# Designing a minibinder against archease

Target, archease from the TACK group of archaea (possibly a single domain of the protein): MRWYRELPHMSDALMEAYGRTMPEVFANAARAMMSIMLDVRRVRGALEERCEVQGDDVENLLYNWLECVLNKLQVDGNAFTRFHIDMDDRGTRLSAIMKGERYDPSRHGMGREVKAVTYHMMSVGRRDGLYYARFLLDL

Starting binder, 81 residues: NPYPLTPDKAREIFLRHARNQNAQQMAGVARRVVQLYREARAAGDGEAERGAGEVVAWLREEALKLPPKTQALLQGILAQA

A model of the two together, with the target as the first chain:
Amino acid sequence: MRWYRELPHMSDALMEAYGRTMPEVFANAARAMMSIMLDVRRVRGALEERCEVQGDDVENLLYNWLECVLNKLQVDGNAFTRFHIDMDDRGTRLSAIMKGERYDPSRHGMGREVKAVTYHMMSVGRRDGLYYARFLLDL
Amino acid sequence: NPYPLTPDKAREIFLRHARNQNAQQMAGVARRVVQLYREARAAGDGEAERGAGEVVAWLREEALKLPPKTQALLQGILAQA
Repeated sequence: MRWYRELPHMSDALMEAYGRTMPEVFANAARAMMSIMLDVRRVRGALEERCEVQGDDVENLLYNWLECVLNKLQVDGNAFTRFHIDMDDRGTRLSAIMKGERYDPSRHGMGREVKAVTYHMMSVGRRDGLYYARFLLDL
Repeated sequence: NPYPLTPDKAREIFLRHARNQNAQQMAGVARRVVQLYREARAAGDGEAERGAGEVVAWLREEALKLPPKTQALLQGILAQA
């Protein structure tokens, strides 16, 4: 079963992720974002870090979550691709354990650079018994 | 590494987080730049030291424009350079 996909868009990456729970869809959204930049299947869990984020609503929480993961690569050079997420019932706070390793393009591949997560077209909801998250990545 | 943290990229990322009022992510940029500065100095890499040092100085000025709590957080980090 595929838990994320890229939707058609002219210039940026429009992503959609799915999950049976809200934590699952957030984990799959972060993995979807990382898959634009590198081959997530080749990333090992040599490093473990925590991320704690808050949001005013579930979309703001998703934004701050994706930014936390993206920053680990952009700023620190570490690719995290596996996540365990605990989230409050209101969808305004989460705590994540992230597993990954130092980014190595010779092992992990090279994709498209994600410059930023955007709020444009961002939506979190439920459709056909699954949670979904849709978001646009600035390339 | 196709995604290096250059001086220009560090400033761009910092300004994005400032616009979004994301103090912890601003702090993350500051910490990494200080680390790169200290590593370049320890390695005797003058070009890298100068580049990172210019970003540190720039960050000190940008922090003055931010709310007092965020300014204090950033200046505490930048003092380690």

The site on the target includes a helical stretch from Tyr63 to Asp76, the nearby Met37, and strand and loop residues from Arg102 to Ala116. The binder meets it with its N-terminal loop and first two helices. Every structure and binding outcome here comes from computation rather than measurement. Each candidate is built from, and compared with, the best design so far, called the parent.

## 1. Position 20

Q: Does changing the binder's asparagine 20 to tryptophan hurt or help binding?

A: It hurts, by prediction. In helix 1, Asn20 rests against the target's Tyr63 and hydrogen-bonds to it. Tryptophan lies against both Tyr63 and Tyr119 but loses that bond, and the binder's Gln25 loses its bond to the target's Asn71. Extra aromatic surface seems a poor trade for these polar contacts, and the starting design remains the parent.

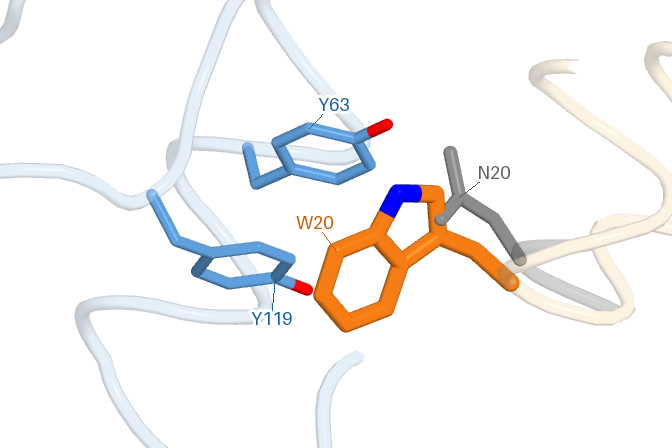
Asparagine 20 to tryptophan beside the target's Tyr63 and Tyr119, with the old side chain gray, the new one orange and target residues blue. Here and below, any dashes link polar atoms that lie close in one sampled model; only those that persist from model to model count as bonds in the text.

## 2. Position 16

Q: How does arginine 16 to tyrosine look for binding?

A: Poor; predicted binding deteriorates. From helix 1, Arg16 forms a salt bridge with the target's Glu67, hydrogen-bonds to Gln74 and the Lys115 backbone, and leans on Ala116. Tyrosine only grazes the target's Asp138. The binder also shifts, rearranging its N-terminal contacts and breaking the bond from its Tyr3 to the target's Met37 backbone. Arginine's long reach and charged, donor-rich tip probably help hold it in position. The parent stays.

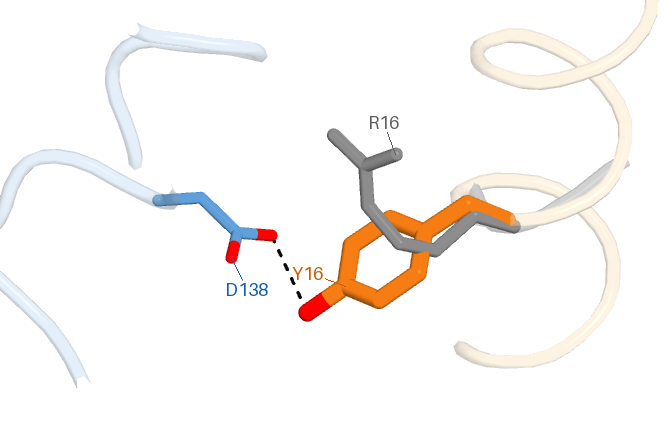
Arginine 16 to tyrosine with the target's Asp138, the old binder superimposed on the new pose.

## 3. Positions 52 and 67

Q: Would I regret ordering the binder with alanine 52 to tryptophan and proline 67 to aspartate?

A: No, the pair improves predicted binding. Position 52 is in helix 3 and position 67 in a loop, and neither keeps contact with the target before or after. Contacts do not explain the gain, and this candidate cannot say which replacement is responsible. Both are carried into the new parent.

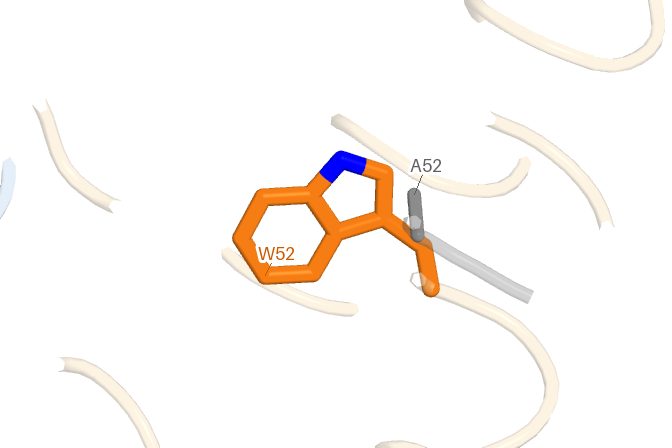
Alanine 52 to tryptophan, with no target residue near enough to draw.

## 4. Positions 3 and 5

Q: Can tyrosine 3 to threonine, together with leucine 5 to methionine, be regarded as beneficial?

A: No, the combination is predicted to be detrimental. In the N-terminal loop, Tyr3 nestles among the target's Met37, Leu73, Tyr103 and Glu113 and bonds to the Met37 backbone, whereas threonine merely brushes Glu113. Met5 sits more firmly on the target's Val75 than leucine does.

The binder's Asn1 gains contact with the target's Met110 and Gly111, while its Pro2 trades Pro105 and Met110 for Leu73. Losing the ring is a plausible cause of the decline, but the replacements are not tested separately. Neither is kept.

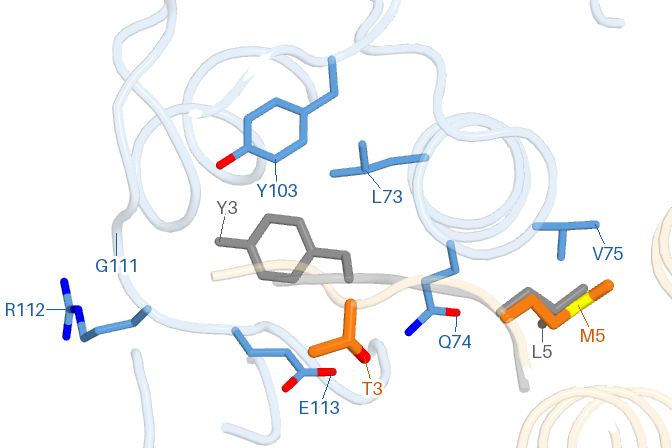
Tyrosine 3 to threonine and leucine 5 to methionine, with target residues including Leu73, Val75, Tyr103 and Glu113.

## 5. Position 63

Q: Hypothetically, would alanine 63 to valine leave the binder worse at engaging the target, or better?

A: Neither; predicted binding is about the same. This helix 3 position has no lasting contact with the target as either residue, so the extra hydrophobic bulk has no apparent partner there. The parent keeps alanine.

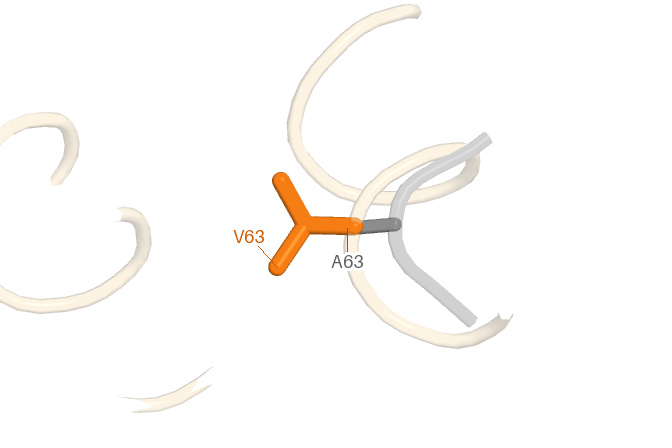
Alanine 63 to valine, with no target residue within drawing range.

## 6. Position 28

Q: If the parent acquires glycine 28 to serine, which way does binding move?

A: Upward, the prediction says. Gly28, in helix 2, only skims the target's Val75. Serine adds a small hydroxyl that hydrogen-bonds to the target's Asn71, already a partner of the binder's His17 and Gln25. Strengthening this polar cluster probably explains the gain, which comes even though the binder's Tyr3 loses its bond to the target's Met37 backbone. Ser28 joins the parent.

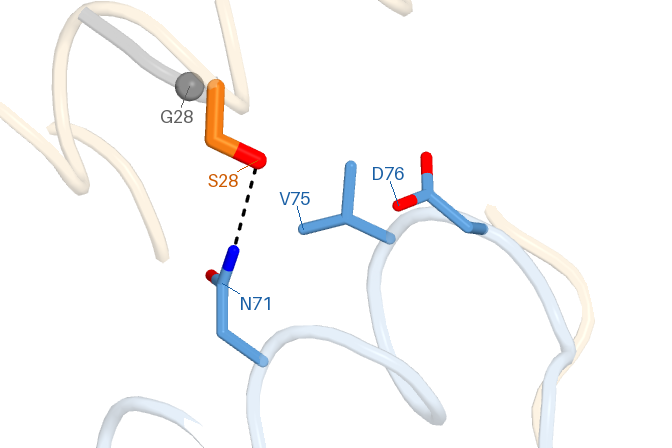
Glycine 28 to serine beside the target's Asn71, Val75 and Asp76.

## 7. Position 4

Q: Does proline 4 to glutamate hurt or help?

A: It helps predicted binding. Neither residue at this loop position stays in touch with the target, but other contacts change. The binder's Asn1 settles against the target's Pro105, and its Gln24 bonds to the target's Glu52 backbone. Meanwhile, its Pro2 leaves Tyr103 and Pro105, and its Asn22 loses a bond to the target's Asn64.

Proline restricts the backbone, so removing it may let the loop seat differently, though these mixed changes leave the cause uncertain. Glu4 is carried forward.

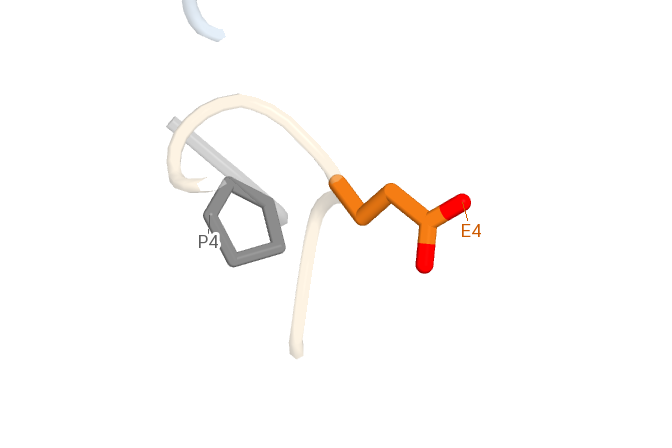
Proline 4 to glutamate, with no target residue close enough to show.

## 8. Position 1

Q: What is the outlook for asparagine 1 to leucine?

A: Poor, with weaker binding expected. At the tip of the loop, Asn1 lies against the target's Tyr103 and Pro105. Leucine might seem suited to such neighbors, yet it holds no contact, and the bond from the binder's Gln24 to the target's Glu52 disappears. Hydrophobicity alone apparently cannot seat this chain end. Asn1 stays.

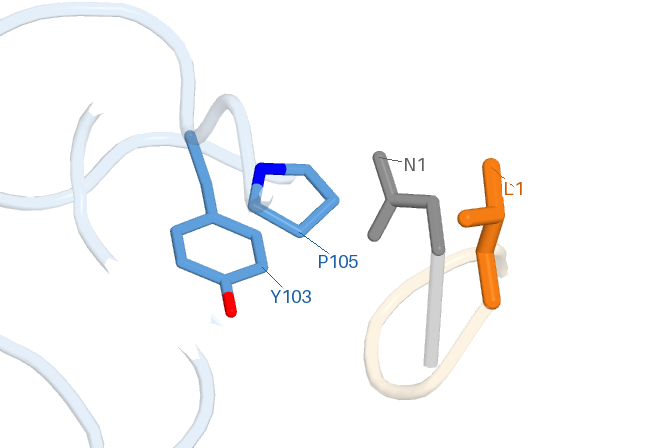
Asparagine 1 to leucine with the target's Tyr103 and Pro105.

## 9. Position 9

Q: Is lysine 9 to leucine something I'd regret ordering?

A: Probably; predicted binding gets worse. Lys9 reaches from helix 1 to form a salt bridge with the target's Glu113. Leucine is shorter and uncharged, and finds no lasting partner. The lost charge pairing is the likely cost, and the parent keeps lysine.

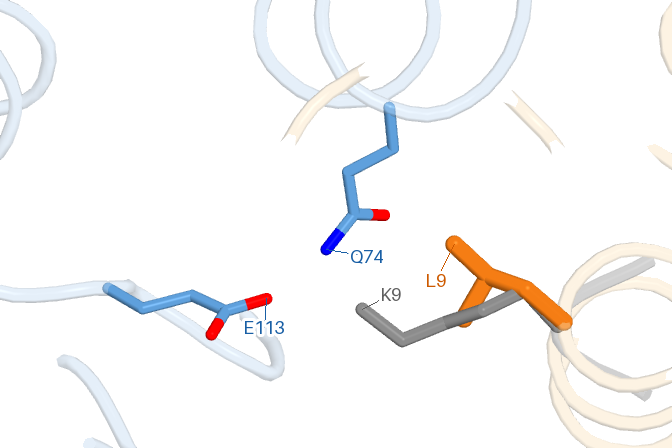
Lysine 9 to leucine near the target's Gln74 and Glu113.

## 10. Position 3

Q: Is tyrosine 3 to glutamine beneficial for engaging the target?

A: No, it is predicted to be strongly detrimental. In this parent, Tyr3 lies against the target's Leu73, Tyr103 and Glu113. Glutamine retains only Tyr103, and the binder's Gln24 again loses its bond to the target's Glu52. A flexible polar chain seems unable to replace a broad ring in this largely hydrophobic patch. The replacement is dropped.

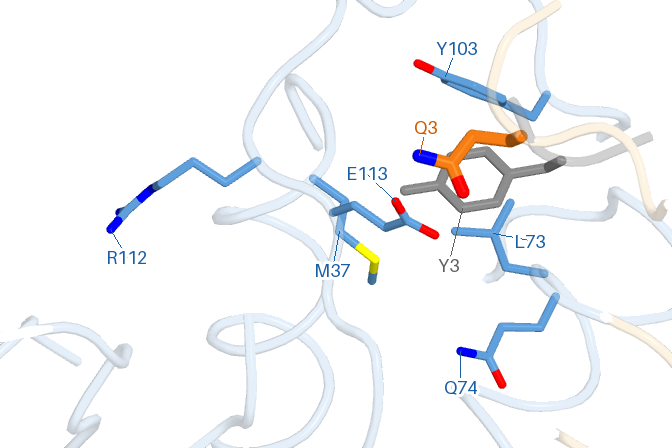
Tyrosine 3 to glutamine, with target residues including Met37, Leu73, Tyr103 and Glu113.

## 11. Positions 3 and 23

Q: With tyrosine 3 to phenylalanine plus alanine 23 to proline, would the binder hold the target more weakly or more tightly?

A: More weakly, as modelled. Phenylalanine keeps the target's Leu73 and Tyr103 and adds Met37, but gives up Glu113. Position 23, in helix 2, has no stable target contact either way, although proline could disturb the local backbone. The neighboring Gln24 loses its bond to the target's Glu52. Either replacement could contribute, and neither is kept.

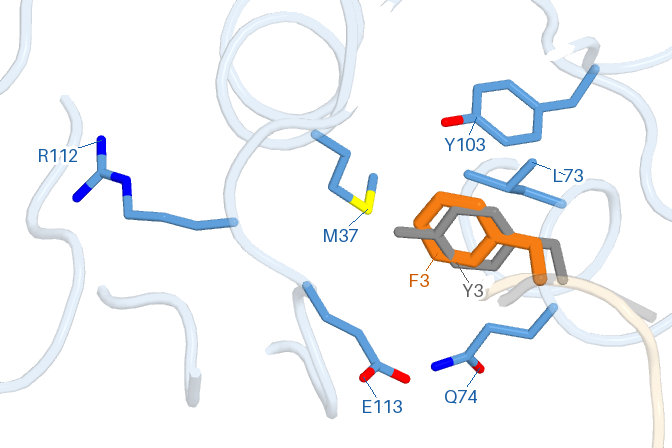
Tyrosine 3 to phenylalanine, with target residues including Met37, Leu73, Tyr103 and Glu113.

## 12. Positions 5 and 9

Q: Where does binding go if the parent takes on leucine 5 to phenylalanine and lysine 9 to arginine?

A: Sharply downward, by prediction. Phe5 rests against the target's Val75 just as leucine does, and Arg9 preserves the salt bridge with Glu113, so the contacts do not explain the drop. Both side chains are larger and may fit less comfortably, but their effects cannot be separated. The parent is unchanged.

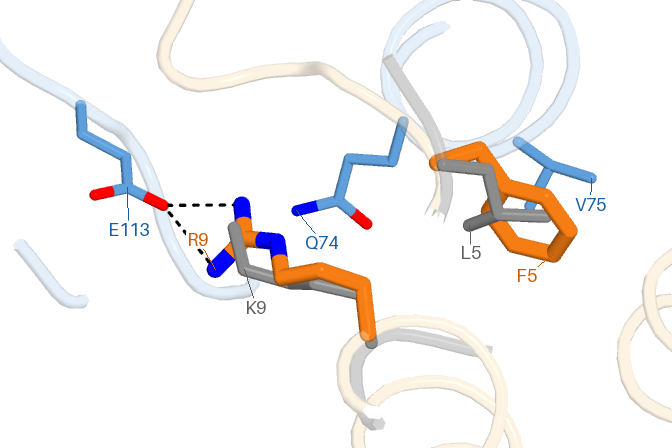
Leucine 5 to phenylalanine and lysine 9 to arginine beside the target's Gln74, Val75 and Glu113.

## 13. Position 16

Q: Does arginine 16 to tryptophan hurt or help the binder?

A: It is expected to hurt. Tryptophan still touches the target's Ala116 but forfeits the salt bridge with Glu67 and the bonds to Gln74 and the Lys115 backbone. The binder's Asn20 also loses its bond to the target's Tyr63. As with tyrosine, an aromatic ring appears unable to stand in for arginine's polar network. Arg16 stays.

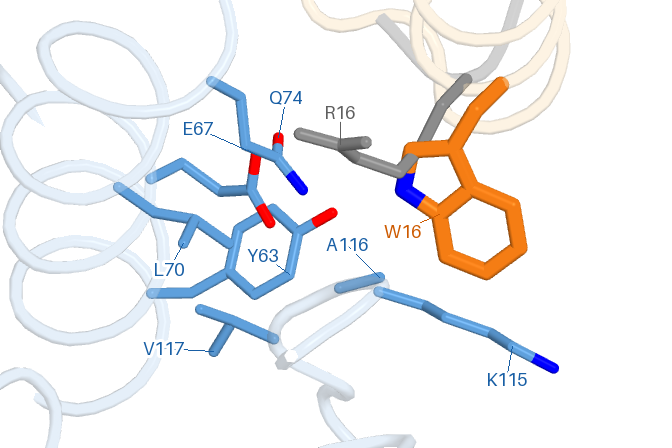
Arginine 16 to tryptophan, with target residues including Tyr63, Glu67, Gln74, Lys115 and Ala116.

## 14. Position 3

Q: How does tyrosine 3 to phenylalanine look on its own?

A: Poor; computed binding declines. As in candidate 11, the ring touches the target's Met37, Leu73 and Tyr103 but not Glu113, and the binder's Gln24 loses its bond to the target's Glu52. These changes therefore do not require Pro23. The two rings differ only by a hydroxyl, which may help position tyrosine beside Glu113, although it makes no hydrogen bond to the target in this parent. Tyrosine is retained.

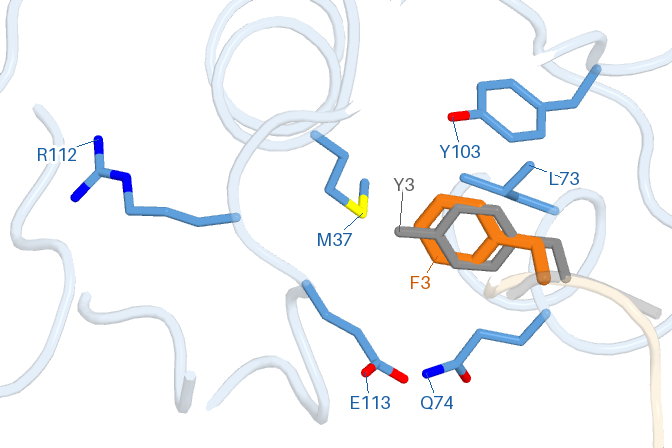
Tyrosine 3 to phenylalanine alone, with target residues including Met37, Leu73, Tyr103 and Glu113.

## 15. Position 3

Q: Would I regret ordering tyrosine 3 to methionine?

A: Probably, since modelled binding weakens. Methionine reaches the target's Met37 and Tyr103 but misses Leu73 and Glu113. The binder's Asn1 also slips off the target's Tyr103, and Gln24 loses its bond to the target's Glu52. A flexible hydrophobic chain seems to cover this patch less well than tyrosine, so the parent stands.

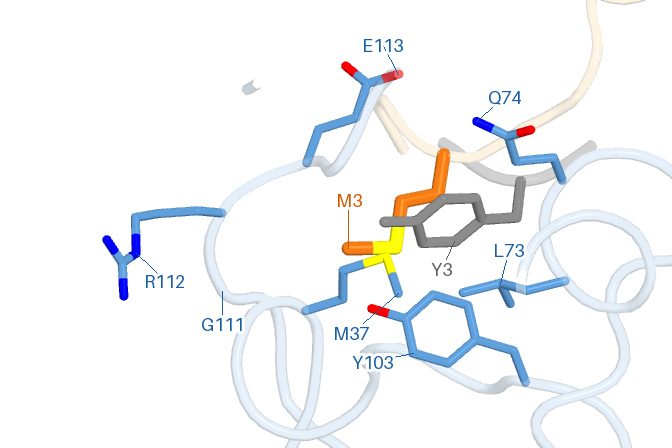
Tyrosine 3 to methionine, with target residues including Met37, Leu73, Tyr103 and Glu113.

## 16. Position 67

Q: Can returning the binder's aspartate 67 to proline be regarded as beneficial?

A: No, it is predicted to be inconsequential. Neither residue in this loop maintains contact with the target. Undoing this half of candidate 3 costs essentially nothing, which suggests that Trp52 supplies that gain, although the parent has changed since then. Asp67 stays.

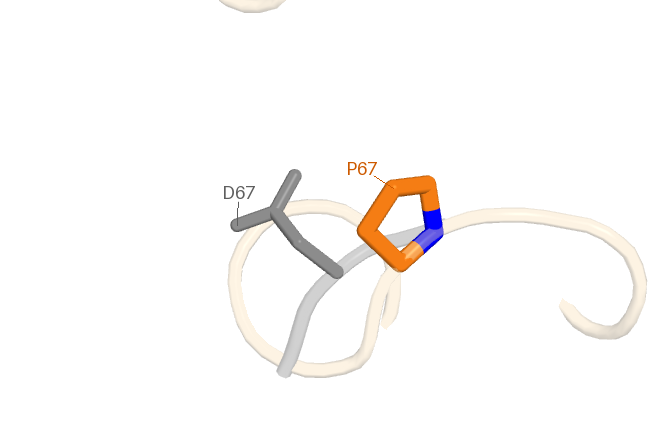
Aspartate 67 to proline, with no target residue near enough to appear.

## The resulting design

The best design overall is candidate 7: NPYELTPDKAREIFLRHARNQNAQQMASVARRVVQLYREARAAGDGEAERGWGEVVAWLREEALKLDPKTQALLQGILAQA

It carries proline 4 to glutamate, glycine 28 to serine, alanine 52 to tryptophan and proline 67 to aspartate. Its predicted binding is far better than that of the starting design, and its interface is modelled with confidence.

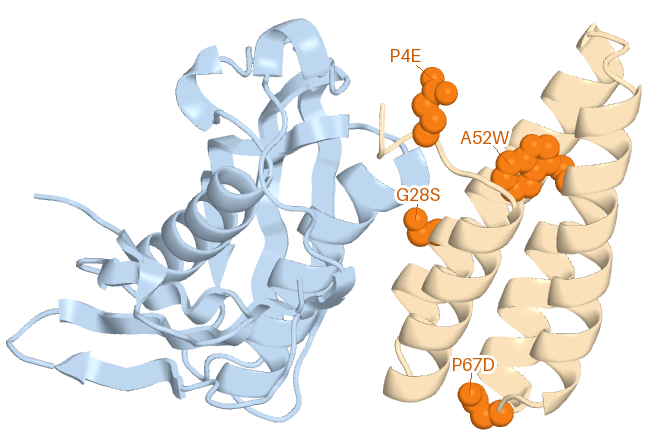
The whole final complex, with the target pale blue, the binder pale orange and side chains that differ from the start as orange spheres.

## What this target wants from a binder

The predictions favor tyrosine at binder position 3, the only residue tried there that lies against the target's Leu73, Tyr103 and Glu113 together. They favor arginine at 16, for the target's Glu67, Gln74 and Lys115 backbone, and lysine at 9, for Glu113. Modest polar side chains are preferred elsewhere: Asn1 against the target's Tyr103 and Pro105, Asn20 bonding to Tyr63, and Ser28 joining His17 and Gln25 around Asn71.

The binder's Leu5, Ile13 and Arg32 cover the target's Val75 in the model, though none is tested alone. Without steady target contact, glutamate is favored over proline at 4 and probably tryptophan over alanine at 52, while the replacements at 63 and 67 matter little.

The predictions argue against trading the polar residues at 1, 9, 16 and 20 for the hydrophobic or aromatic ones tried, against replacing Tyr3 even with phenylalanine, and against enlarging positions 5 and 9 together.